Substitutions in a minibinder against a NadR/Ttd14 AAA domain

The surface covered by the starting binder was mostly helical, with exposed tyrosines beside acidic side chains and a small hydrophobic patch to one side. It belongs to a NadR/Ttd14 AAA domain-containing protein from Gammaproteobacteria. All structures and binding effects described here were computed, not measured.

Target sequence: MAVDFIMLRIAIYGSECTGKTTLAQYLADHYATLWVPEYSRDYAEYKPLLDISDVMPIIRGQIAHEEEAVRVARKRGLPLVICDTIPLSSIAYSLYYNHAVPEEAKVLSKRPYDLYLLTDTDVPWQADGIRGQNVDRTAMHQLFCQQLLENQLPYTLLTGTQAERFTMATQMIDRQLQNKAHDSY

Starting binder sequence: MRSPELERFKRRFRRIRRSASSEETDRLVKELWKEAEERLSPEDQEFLIDFAIAYKAKRRGGFPRIDILQ

Predicted starting complex, target first:
């Protein structure tokens, strides 16, 4: 039955202005599947001056929308969902802007994904970030990397042009899909 | 978490989205959030934001929390 198969959750992870959203959309189109938009982008439209008290609502909202996308994907028999941002991103942002992280946020940030694709800062800057003005891109990227390392999370660094990153991402996702198909037999 | 004031803000948001032009919607929604910050508890403010995001996502064919739209 379709409800019994295992679904992959693919994390597109990286600091703002690194092309995550465009990549997530291209991957969702390529696999004819669902993608979960970054919740904090919509959240900031309604509450633009963010502080540490917003960390938990943003994480909760992201998880809730992701779980609904997974529910719909399972109902449709889709083998994966593309997540544009994950709770771990909120940890890195909180460290950068607030110099602190709520303890409950640390717990929620341990939410597992099947593949972590980290976007590098070698893409030309695009002004599409919620907190993008006057951001030290190198320092922010280092915080994102630090969170993966501290949590012992294996990841694939996506570098180069958008086309090259897309190719790398599909290679990794296809490998995970092949592994899952093998395990189902 | 069914505060009567939260429910009034949810109804007001639905009314704005159904009847206002795109530009007028932005203005009215900003006024609504300013009032909500002044009158709602932090918990109710969070639910109102979640409701608004879910409502917008449903209209775009996205993946809203269905229970929050009730």
């Amino acid at each position: 039955m379709a409800v019994d198969f295992i679904m992959l959750r693919i994390a597109i992870y990286g600091s703002e202005c690194t092309g995550k959203t465009t990549l997530a959309q291209y991957l969702a189109d390529h696999y004819a599947t669902l993608w979960v938009p970054e919740y904090s982008r919509d959240y900031a439209e309604y509450k633009p001056l963010l502080d540490i008290s917003d960390v938990m609502p943003i994480i909760r909202g992201q998880i809730a929308h992701e779980e609904e996308a997974v529910r719909v994907a399972r109902k449709r028999g889709l083998p994966l969902v593309i997540c544009d941002t994950i709770p771990l991103s909120s940890i890195a942002y909180s460290l950068y802007y607030n110099h602190a992280v709520p303890e409950e946020a640390k717990v929620l940030s341990k939410r597992p994904y099947d593949l972590y694709l980290l976007t590098d800062t070698d893409v030309p800057w695009q002004a599409d970030g919620i907190r993008g003005q006057n951001v030290d891109r190198t320092a922010m990227h280092q915080l994102f990397c630090q969170q993966l390392l501290e949590n012992q999370l294996p990841y694939t660094l996506l570098t180069g042009t958008q086309a090259e990153r897309f190719t790398m991402a599909t290679q990794m996702i296809d490998r995970q899909l092949q592994n899952k198909a093998h395990d189902s037999y | 978490m069914r505060s009567p004031e939260l429910e009034r803000f949810k109804r007001r948001f639905r009314r704005i989205r159904r009847s206002a032009s795109s530009e007028e919607t932005d203005r009215l929604v900003k006024e609504l959030w300013k009032e909500a910050e002044e009158r709602l508890s932090p918990e109710d403010q969070e639910f109102l934001i979640d409701f608004a995001i879910a409502y917008k996502a449903k209209r775009r064919g996205g993946f809203p929390r269905i229970d929050i739209l009730q």

The 70-residue binder lay against this surface with its second and third helices and the loop that follows them. Every substitution was made in the binder, and each variant was built on and compared with the current lead, the best design up to that point.

Variant 1. Aspartate 50 to arginine replaced a third-helix residue that hydrogen-bonded to target Tyr39. The variant probably bound far more strongly, and it became the current lead. Arg50 only grazed target Tyr39, Arg60, Gly61 and Ala64, which hardly explained the gain. Exchanging a negative charge for a positive one may have suited this generally acidic surface.

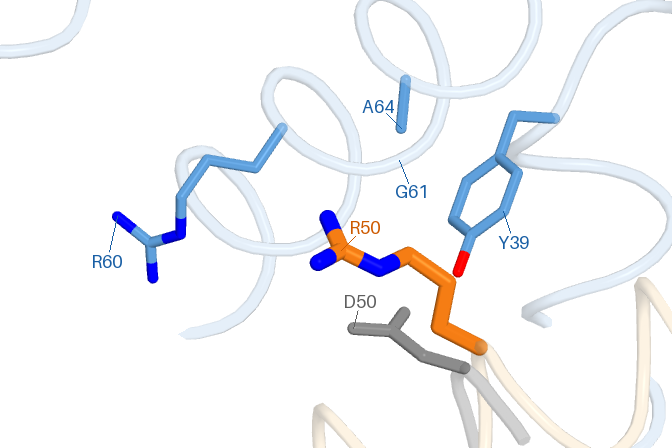
Aspartate 50 to arginine near target Tyr39, Arg60, Gly61 and Ala64, with the old side chain gray, the new one orange and target residues blue. Throughout, dashed lines are the polar contacts of just the one model drawn; a bond that most other predictions lack is treated as absent in the text.

Variant 2. Tryptophan 33 to tyrosine, glutamate 46 to aspartate and isoleucine 53 to arginine came together. Trp33, in the second helix, had packed on target Tyr46, and Glu46 had touched target Pro57 and paired with target Arg60. Ile53 had lain against target Tyr39, Asp42, Tyr43 and Tyr46. Predicted affinity decreased sharply, and no reliable binding arrangement emerged. Burying a charge among the tyrosines was a plausible cause, though not an isolated one.

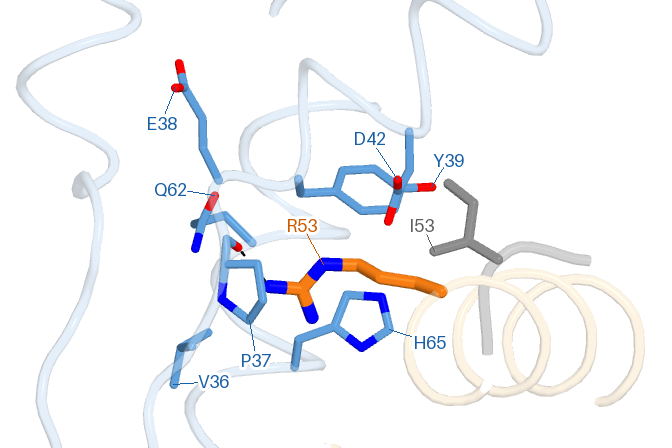
Isoleucine 53 to arginine, with target Pro37, Glu38, Tyr39, Asp42 and His65.

Variant 3. Alanine 52 to arginine, isoleucine 53 to alanine and glutamine 70 to serine were tried next. Ala52 had rested on target Tyr46, beside Ile53, while terminal Gln70 had no stable partner. Modelled binding dropped steeply, and the binder could not be placed with confidence. Arginine may have crowded the tyrosine, while alanine would have left the neighbouring space underfilled.

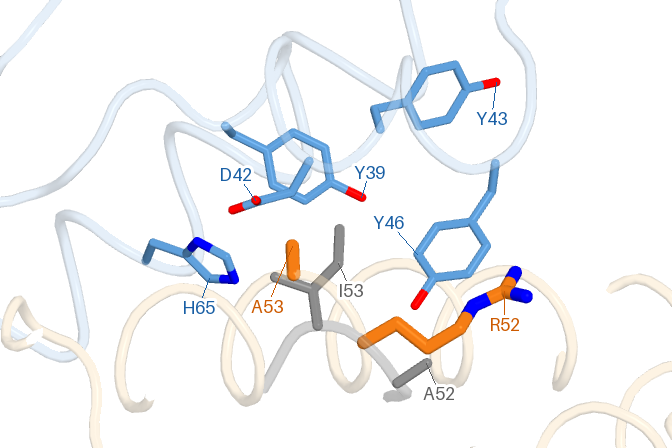
Isoleucine 53 to alanine and alanine 52 to arginine, with target Tyr39, Asp42, Tyr43 and Tyr46.

Variant 4. Lysine 56 to arginine altered a third-helix residue that formed a salt bridge with target Glu45. The predicted outcome was essentially no change in affinity, and the lead was retained. Arg56 bridged both target Asp42 and Glu45, so an additional ion pair brought no evident benefit, perhaps because exposed charges are already well solvated.

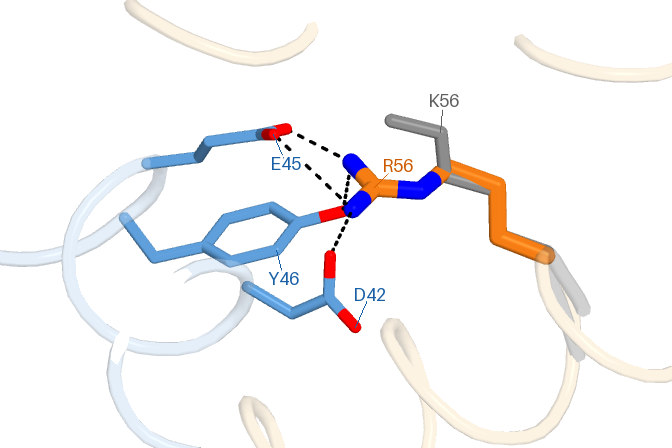
Lysine 56 to arginine, with target Asp42, Glu45 and Tyr46.

Variant 5. Glutamine 45 to phenylalanine and alanine 57 to tryptophan, in the third helix, accompanied arginine 65 to proline in the loop. None of the old residues held a steady contact in the current lead. Binding was expected to increase, and all three were carried forward. The binder shifted, with Trp57 packing on target Pro37 and Asp42, Pro65 on target Ala64, His65 and Glu68, and Phe45 brushing target Lys47. Binder Lys56 also reached target Asp42. The added packing probably helped, although the credit could not be divided.

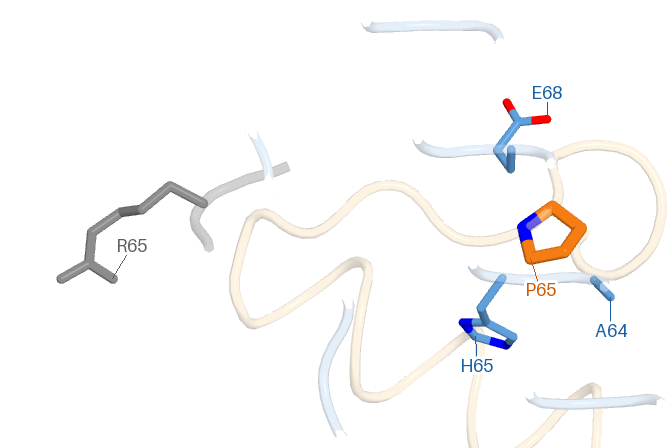
Arginine 65 to proline near target Ala64, His65 and Glu68, with the old binder laid onto the new pose.

Variant 6. Isoleucine 49 to phenylalanine enlarged a third-helix residue that packed on target Tyr43 and Tyr46. This variant probably bound far less strongly. Phe49 touched the same tyrosines, but farther away binder Phe63 lost target Arg76 and binder Pro65 lost target Ala64. The ring may have been too bulky to let the binder sit as before, despite new contacts from binder Arg50.

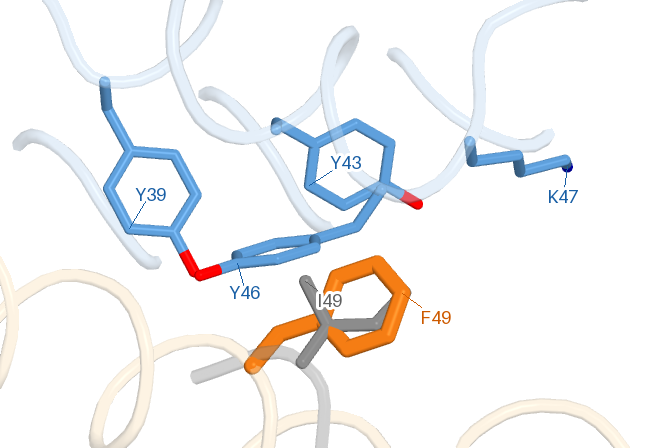
Isoleucine 49 to phenylalanine, with target Tyr39, Tyr43, Tyr46 and Lys47.

Variant 7. Isoleucine 53 to methionine was combined with alanine 54 to arginine and phenylalanine 63 to tyrosine. Ile53 had sat among the target tyrosines, Ala54 had grazed target His65, and Phe63, in the loop, had covered target Leu34, Val72 and Arg76. Computed affinity fell greatly. In a shifted pose, Met53 lacked the contact with target Tyr43, and binder Ala52 and Pro65 lost packing. Tyr63 still covered Leu34 and Val72, and Arg54 added little, suggesting a poorer overall fit.

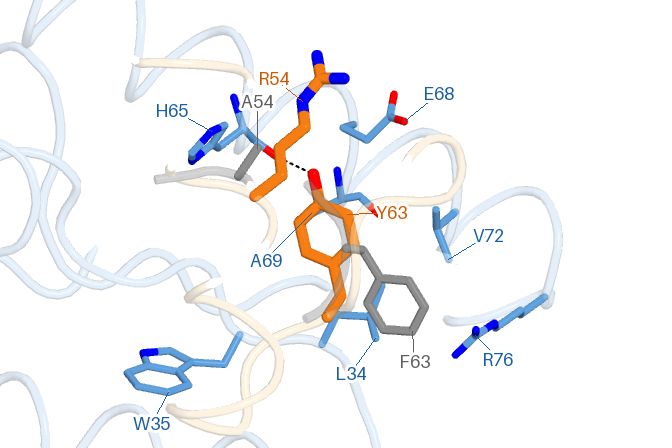
Phenylalanine 63 to tyrosine and alanine 54 to arginine, with target Leu34, His65, Glu68, Val72 and Arg76.

Variant 8. Phenylalanine 13 to leucine, alanine 54 to arginine and phenylalanine 63 to lysine were tried together. Phe13, in the first helix, had brushed target Tyr46, Ala54 had been near target His65, and Phe63 had occupied the patch around target Leu34. Binding dropped heavily in the model. Neither Leu13 nor Lys63 held a contact, and the binder moved, bringing its Arg50 near the like charge of target Arg60. Lysine probably suited the hydrophobic patch poorly, though Arg54 was also under suspicion.

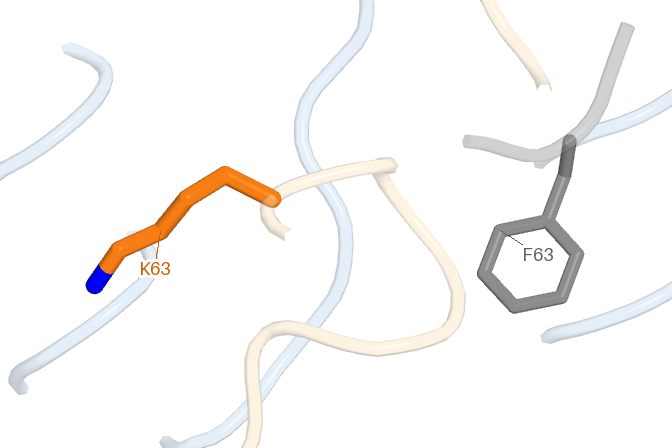
Phenylalanine 63 to lysine, with the old binder laid onto the new pose and no target residue close enough to be drawn.

Variant 9. Threonine 25 to alanine and glutamate 43 to alanine changed helical positions without stable target contacts, while phenylalanine 63 to valine shrank the residue on target Leu34, Val72 and Arg76. The prediction was a gain of affinity, making this the current lead. Val63 packed on target Leu34, Ala69 and Val72, and both alanines stayed clear of the target. A compact side chain may have fitted the patch better, or the alanines may have helped through helix stability and reduced negative charge.

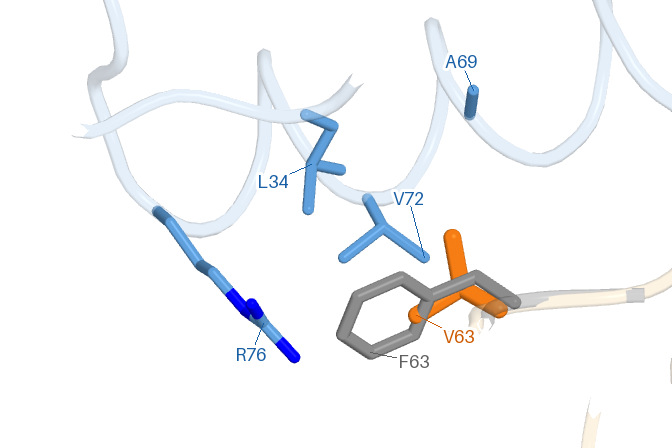
Phenylalanine 63 to valine, with target Leu34, Ala69, Val72 and Arg76.

Variant 10. Phenylalanine 13 to asparagine, valine 29 to isoleucine and arginine 50 to alanine came next. Val29, in the second helix, had packed on target Tyr46, which Phe13 brushed, and Arg50 had lightly touched target Tyr39 and Ala64. Binding was expected to decrease relative to the lead. Ile29 kept its contact, Asn13 had none, Ala50 grazed Tyr39, and binder Pro65 lost target Glu68. Losing the positive charge may have mattered, but the contacts gave no clear explanation.

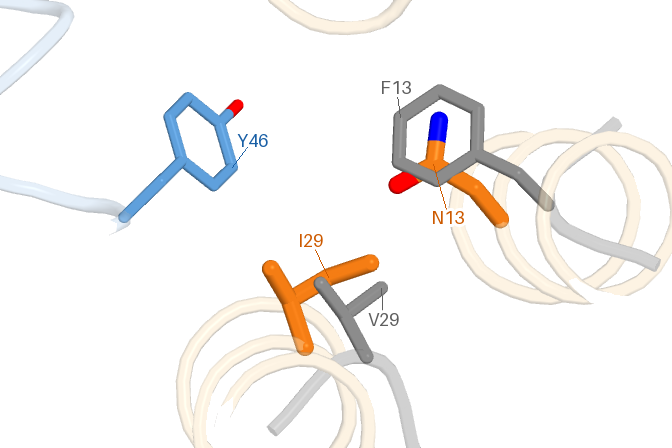
Valine 29 to isoleucine and phenylalanine 13 to asparagine, with target Tyr46.

Variant 11. Isoleucine 53 to arginine and alanine 54 to glutamine joined proline 65 to arginine and isoleucine 66 to glutamine. Ile53 had packed among the target tyrosines and Pro65 on target Ala64, His65 and Glu68, whereas Ala54 and Ile66 had only skimmed target His65 and Glu68, respectively. The variant probably bound much more weakly, and its position on the target was uncertain. Two well-packed nonpolar residues had become charged, and either change might have been enough.

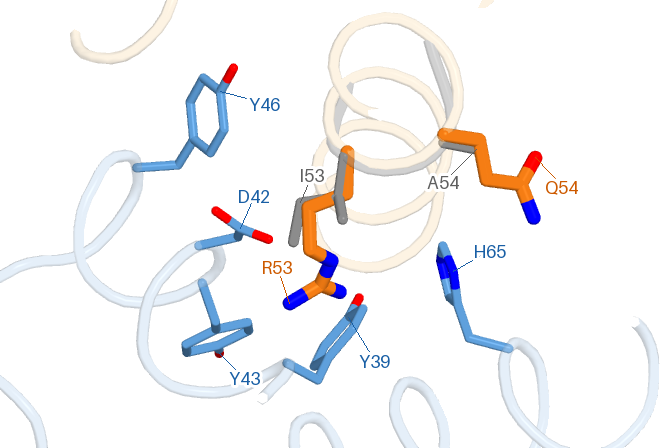
Isoleucine 53 to arginine and alanine 54 to glutamine near target Tyr39, Asp42, Tyr43, Tyr46 and His65, with the variant laid onto the earlier pose.

Variant 12. This combined phenylalanine 45 to isoleucine, arginine 50 to glutamine, isoleucine 53 to valine and valine 63 to methionine. Phe45 had grazed target Lys47 and Arg50 target Tyr39 and Ala64, while Ile53 and Val63 had filled the tyrosine cluster and the hydrophobic patch. Predicted affinity decreased markedly. Gln50 made a backbone hydrogen bond with target Tyr39, but Ile45 had no partner, Val53 lacked target Tyr43 and Tyr46, and Met63 merely brushed target Trp35. The lost packing probably outweighed the new bond.

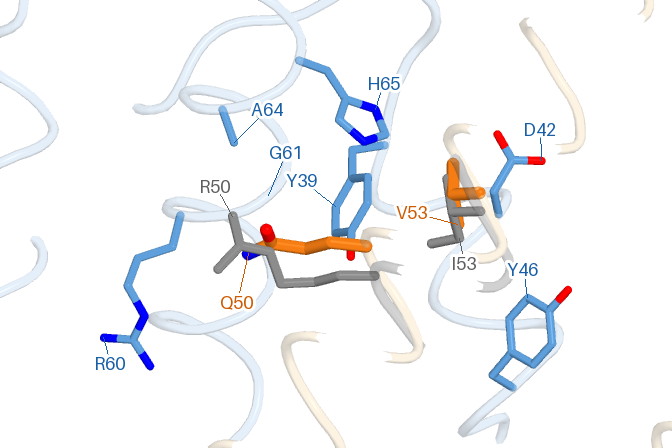
Isoleucine 53 to valine and arginine 50 to glutamine, with target Tyr39, Asp42, Tyr46, Gly61 and His65.

Variant 13. Arginine 50 to lysine, alanine 54 to valine, lysine 56 to glutamate and proline 65 to lysine were tried as a set. Arg50 and Ala54 had made only light contacts, Lys56 had bridged target Asp42 and Glu45, and Pro65 had rested around target His65. Modelled binding fell steeply. The binder shifted, and although Lys50 packed on target Gly61 and Ala64 and Val54 on target His65 and Glu68, Lys65 only grazed target Glu45. Glu56 lost both salt bridges, as expected for an acid facing acids.

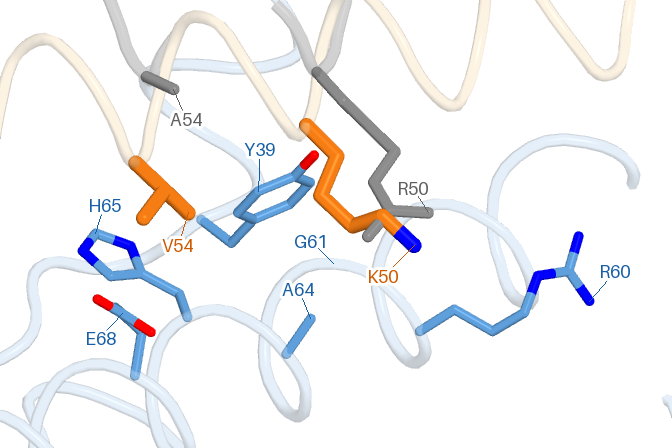
Arginine 50 to lysine and alanine 54 to valine, with target Gly61, Ala64, His65 and Glu68.

Variant 14. Phenylalanine 13 to threonine, isoleucine 49 to alanine and proline 64 to asparagine were combined. Phe13 had brushed target Tyr46, Ile49 had packed on target Tyr43 and Tyr46, and Pro64 had skimmed target His65 and Glu68. The predicted outcome was about the same affinity, so the lead stood. In a shifted pose, Ala49 kept only Tyr43, Thr13 had no contact and Asn64 grazed target Val72 and Arg76. New hydrogen bonds from binder Arg17 and Asp26 to Tyr46 may have offset the packing lost on that ring.

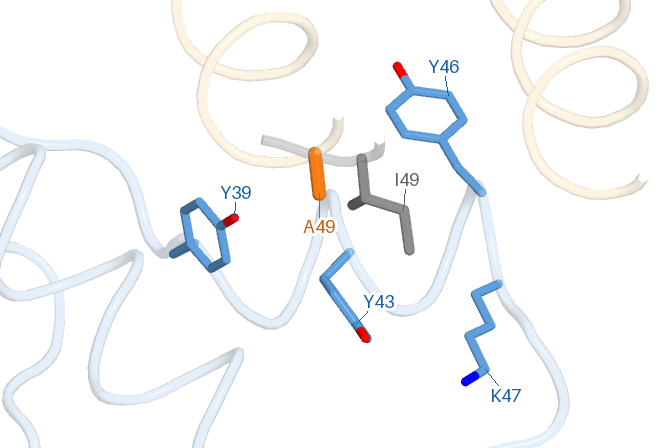
Isoleucine 49 to alanine, with target Tyr39, Tyr43, Tyr46 and Lys47.

Variant 15. Isoleucine 68 to phenylalanine changed a loop residue with no stable target contact. Binding was expected to stay level, and the substitution was not kept. Phe68 packed on target Ala64 and His65, while binder Pro65 lost target Glu68, so one contact may simply have been traded for another.

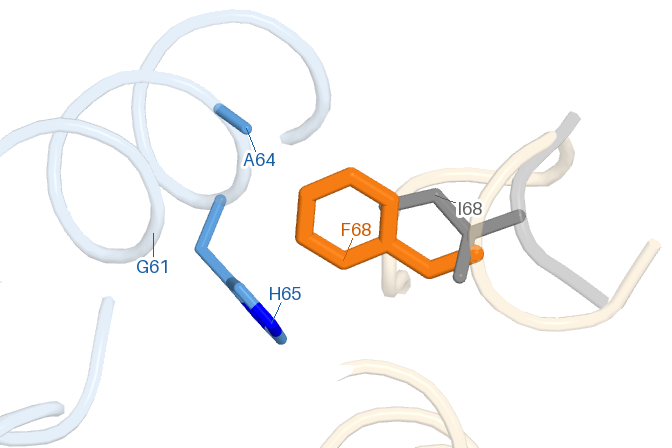
Isoleucine 68 to phenylalanine, with target Gly61, Ala64 and His65.

Variant 16. Proline 65 to lysine, on its own, replaced the loop residue lying on target Ala64, His65 and Glu68. The variant probably bound far less strongly. Lys65 found no steady partner, the binder moved, and its Arg50 approached target Arg60. This single change suggested that proline's compact ring and constrained backbone held the loop in place.

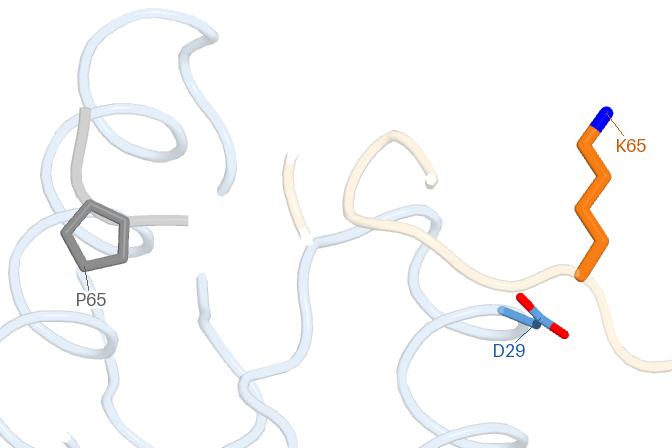
Proline 65 to lysine, with target Asp29 and the old binder laid onto the new pose.

Variant 17. Phenylalanine 13 to tyrosine, lysine 56 to asparagine and proline 65 to glutamine came together. Phe13 had grazed target Tyr46, Lys56 had paired with target Asp42 and Glu45, and Pro65 had packed around target His65. Computed affinity decreased greatly. Tyr13 and Asn56 hydrogen-bonded to Glu45 in an altered pose, but Gln65 scarcely reached target Glu68, and binder Ala52 and Ile53 left Tyr46. The new polar contacts apparently could not make up for the lost packing and salt bridges.

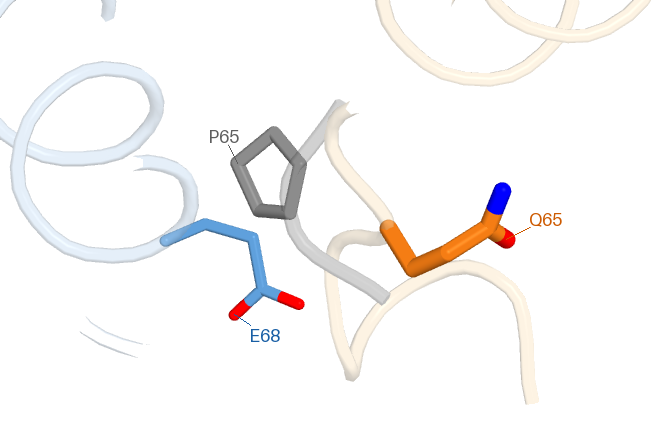
Proline 65 to glutamine near target Glu68, with the old binder laid onto the new pose.

Variant 18. Tryptophan 33 to methionine and lysine 56 to arginine were tried with glycine 62 to phenylalanine and proline 64 to valine. Trp33 had packed on target Tyr46 and Lys56 had bridged target Asp42 and Glu45. In the loop, Gly62 had no steady contact and Pro64 had skimmed target His65 and Glu68. Binding rose in the model, and all four were kept. Met33 and Arg56 preserved the old contacts, while Phe62 packed on target Trp35 and Pro37, and Val64 on target His65. Since Arg56 alone had been neutral in an earlier lead, the added loop packing was a likelier, though unproven, source of the gain.

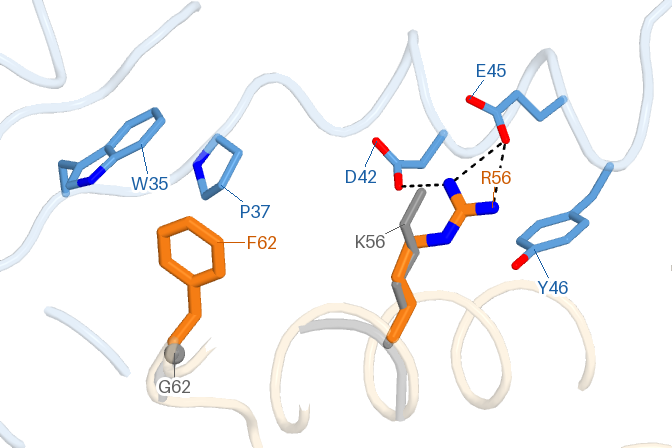
Lysine 56 to arginine and glycine 62 to phenylalanine, with target Trp35, Pro37, Asp42, Glu45 and Tyr46.

Variant 18 was the best design overall, combining its substitutions with those of variants 1, 5 and 9. It was predicted to bind far more strongly than the starting design, with a confidently modelled interface.

Final binder sequence: MRSPELERFKRRFRRIRRSASSEEADRLVKELMKEAEERLSPADFEFLIRFAIAYRWKRRGFVVPIDILQ

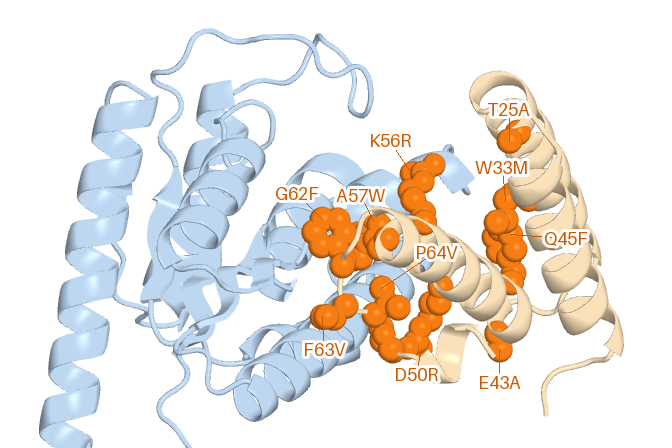
The whole final complex, with the target pale blue, the binder pale orange and side chains that differ from the start shown as orange spheres.

The predictions favored nonpolar packing on target Tyr39, Tyr43 and Tyr46, centred on binder Ile53 and supported by Val29, Met33, Ile49 and Ala52. Every variant that replaced Ile53 fared far worse, although each carried other changes. Beside this cluster, they favored a positive residue at binder position 56 facing target Asp42 and Glu45, and arginine over aspartate at position 50. Binder Glu46 kept its salt bridge with target Arg60.

Toward the loop, the predictions favored aromatic binder residues at 57 and 62 around target Pro37, a compact hydrophobic residue at 63 on target Leu34 and Val72, and Val64 and Pro65 against target His65. The clearest things to avoid were phenylalanine at binder position 49 and the loss of proline at 65. Variants with a charge at 53 or 63, or an acid at 56, also fared poorly, and extra contacts gained at the expense of established packing brought no predicted benefit.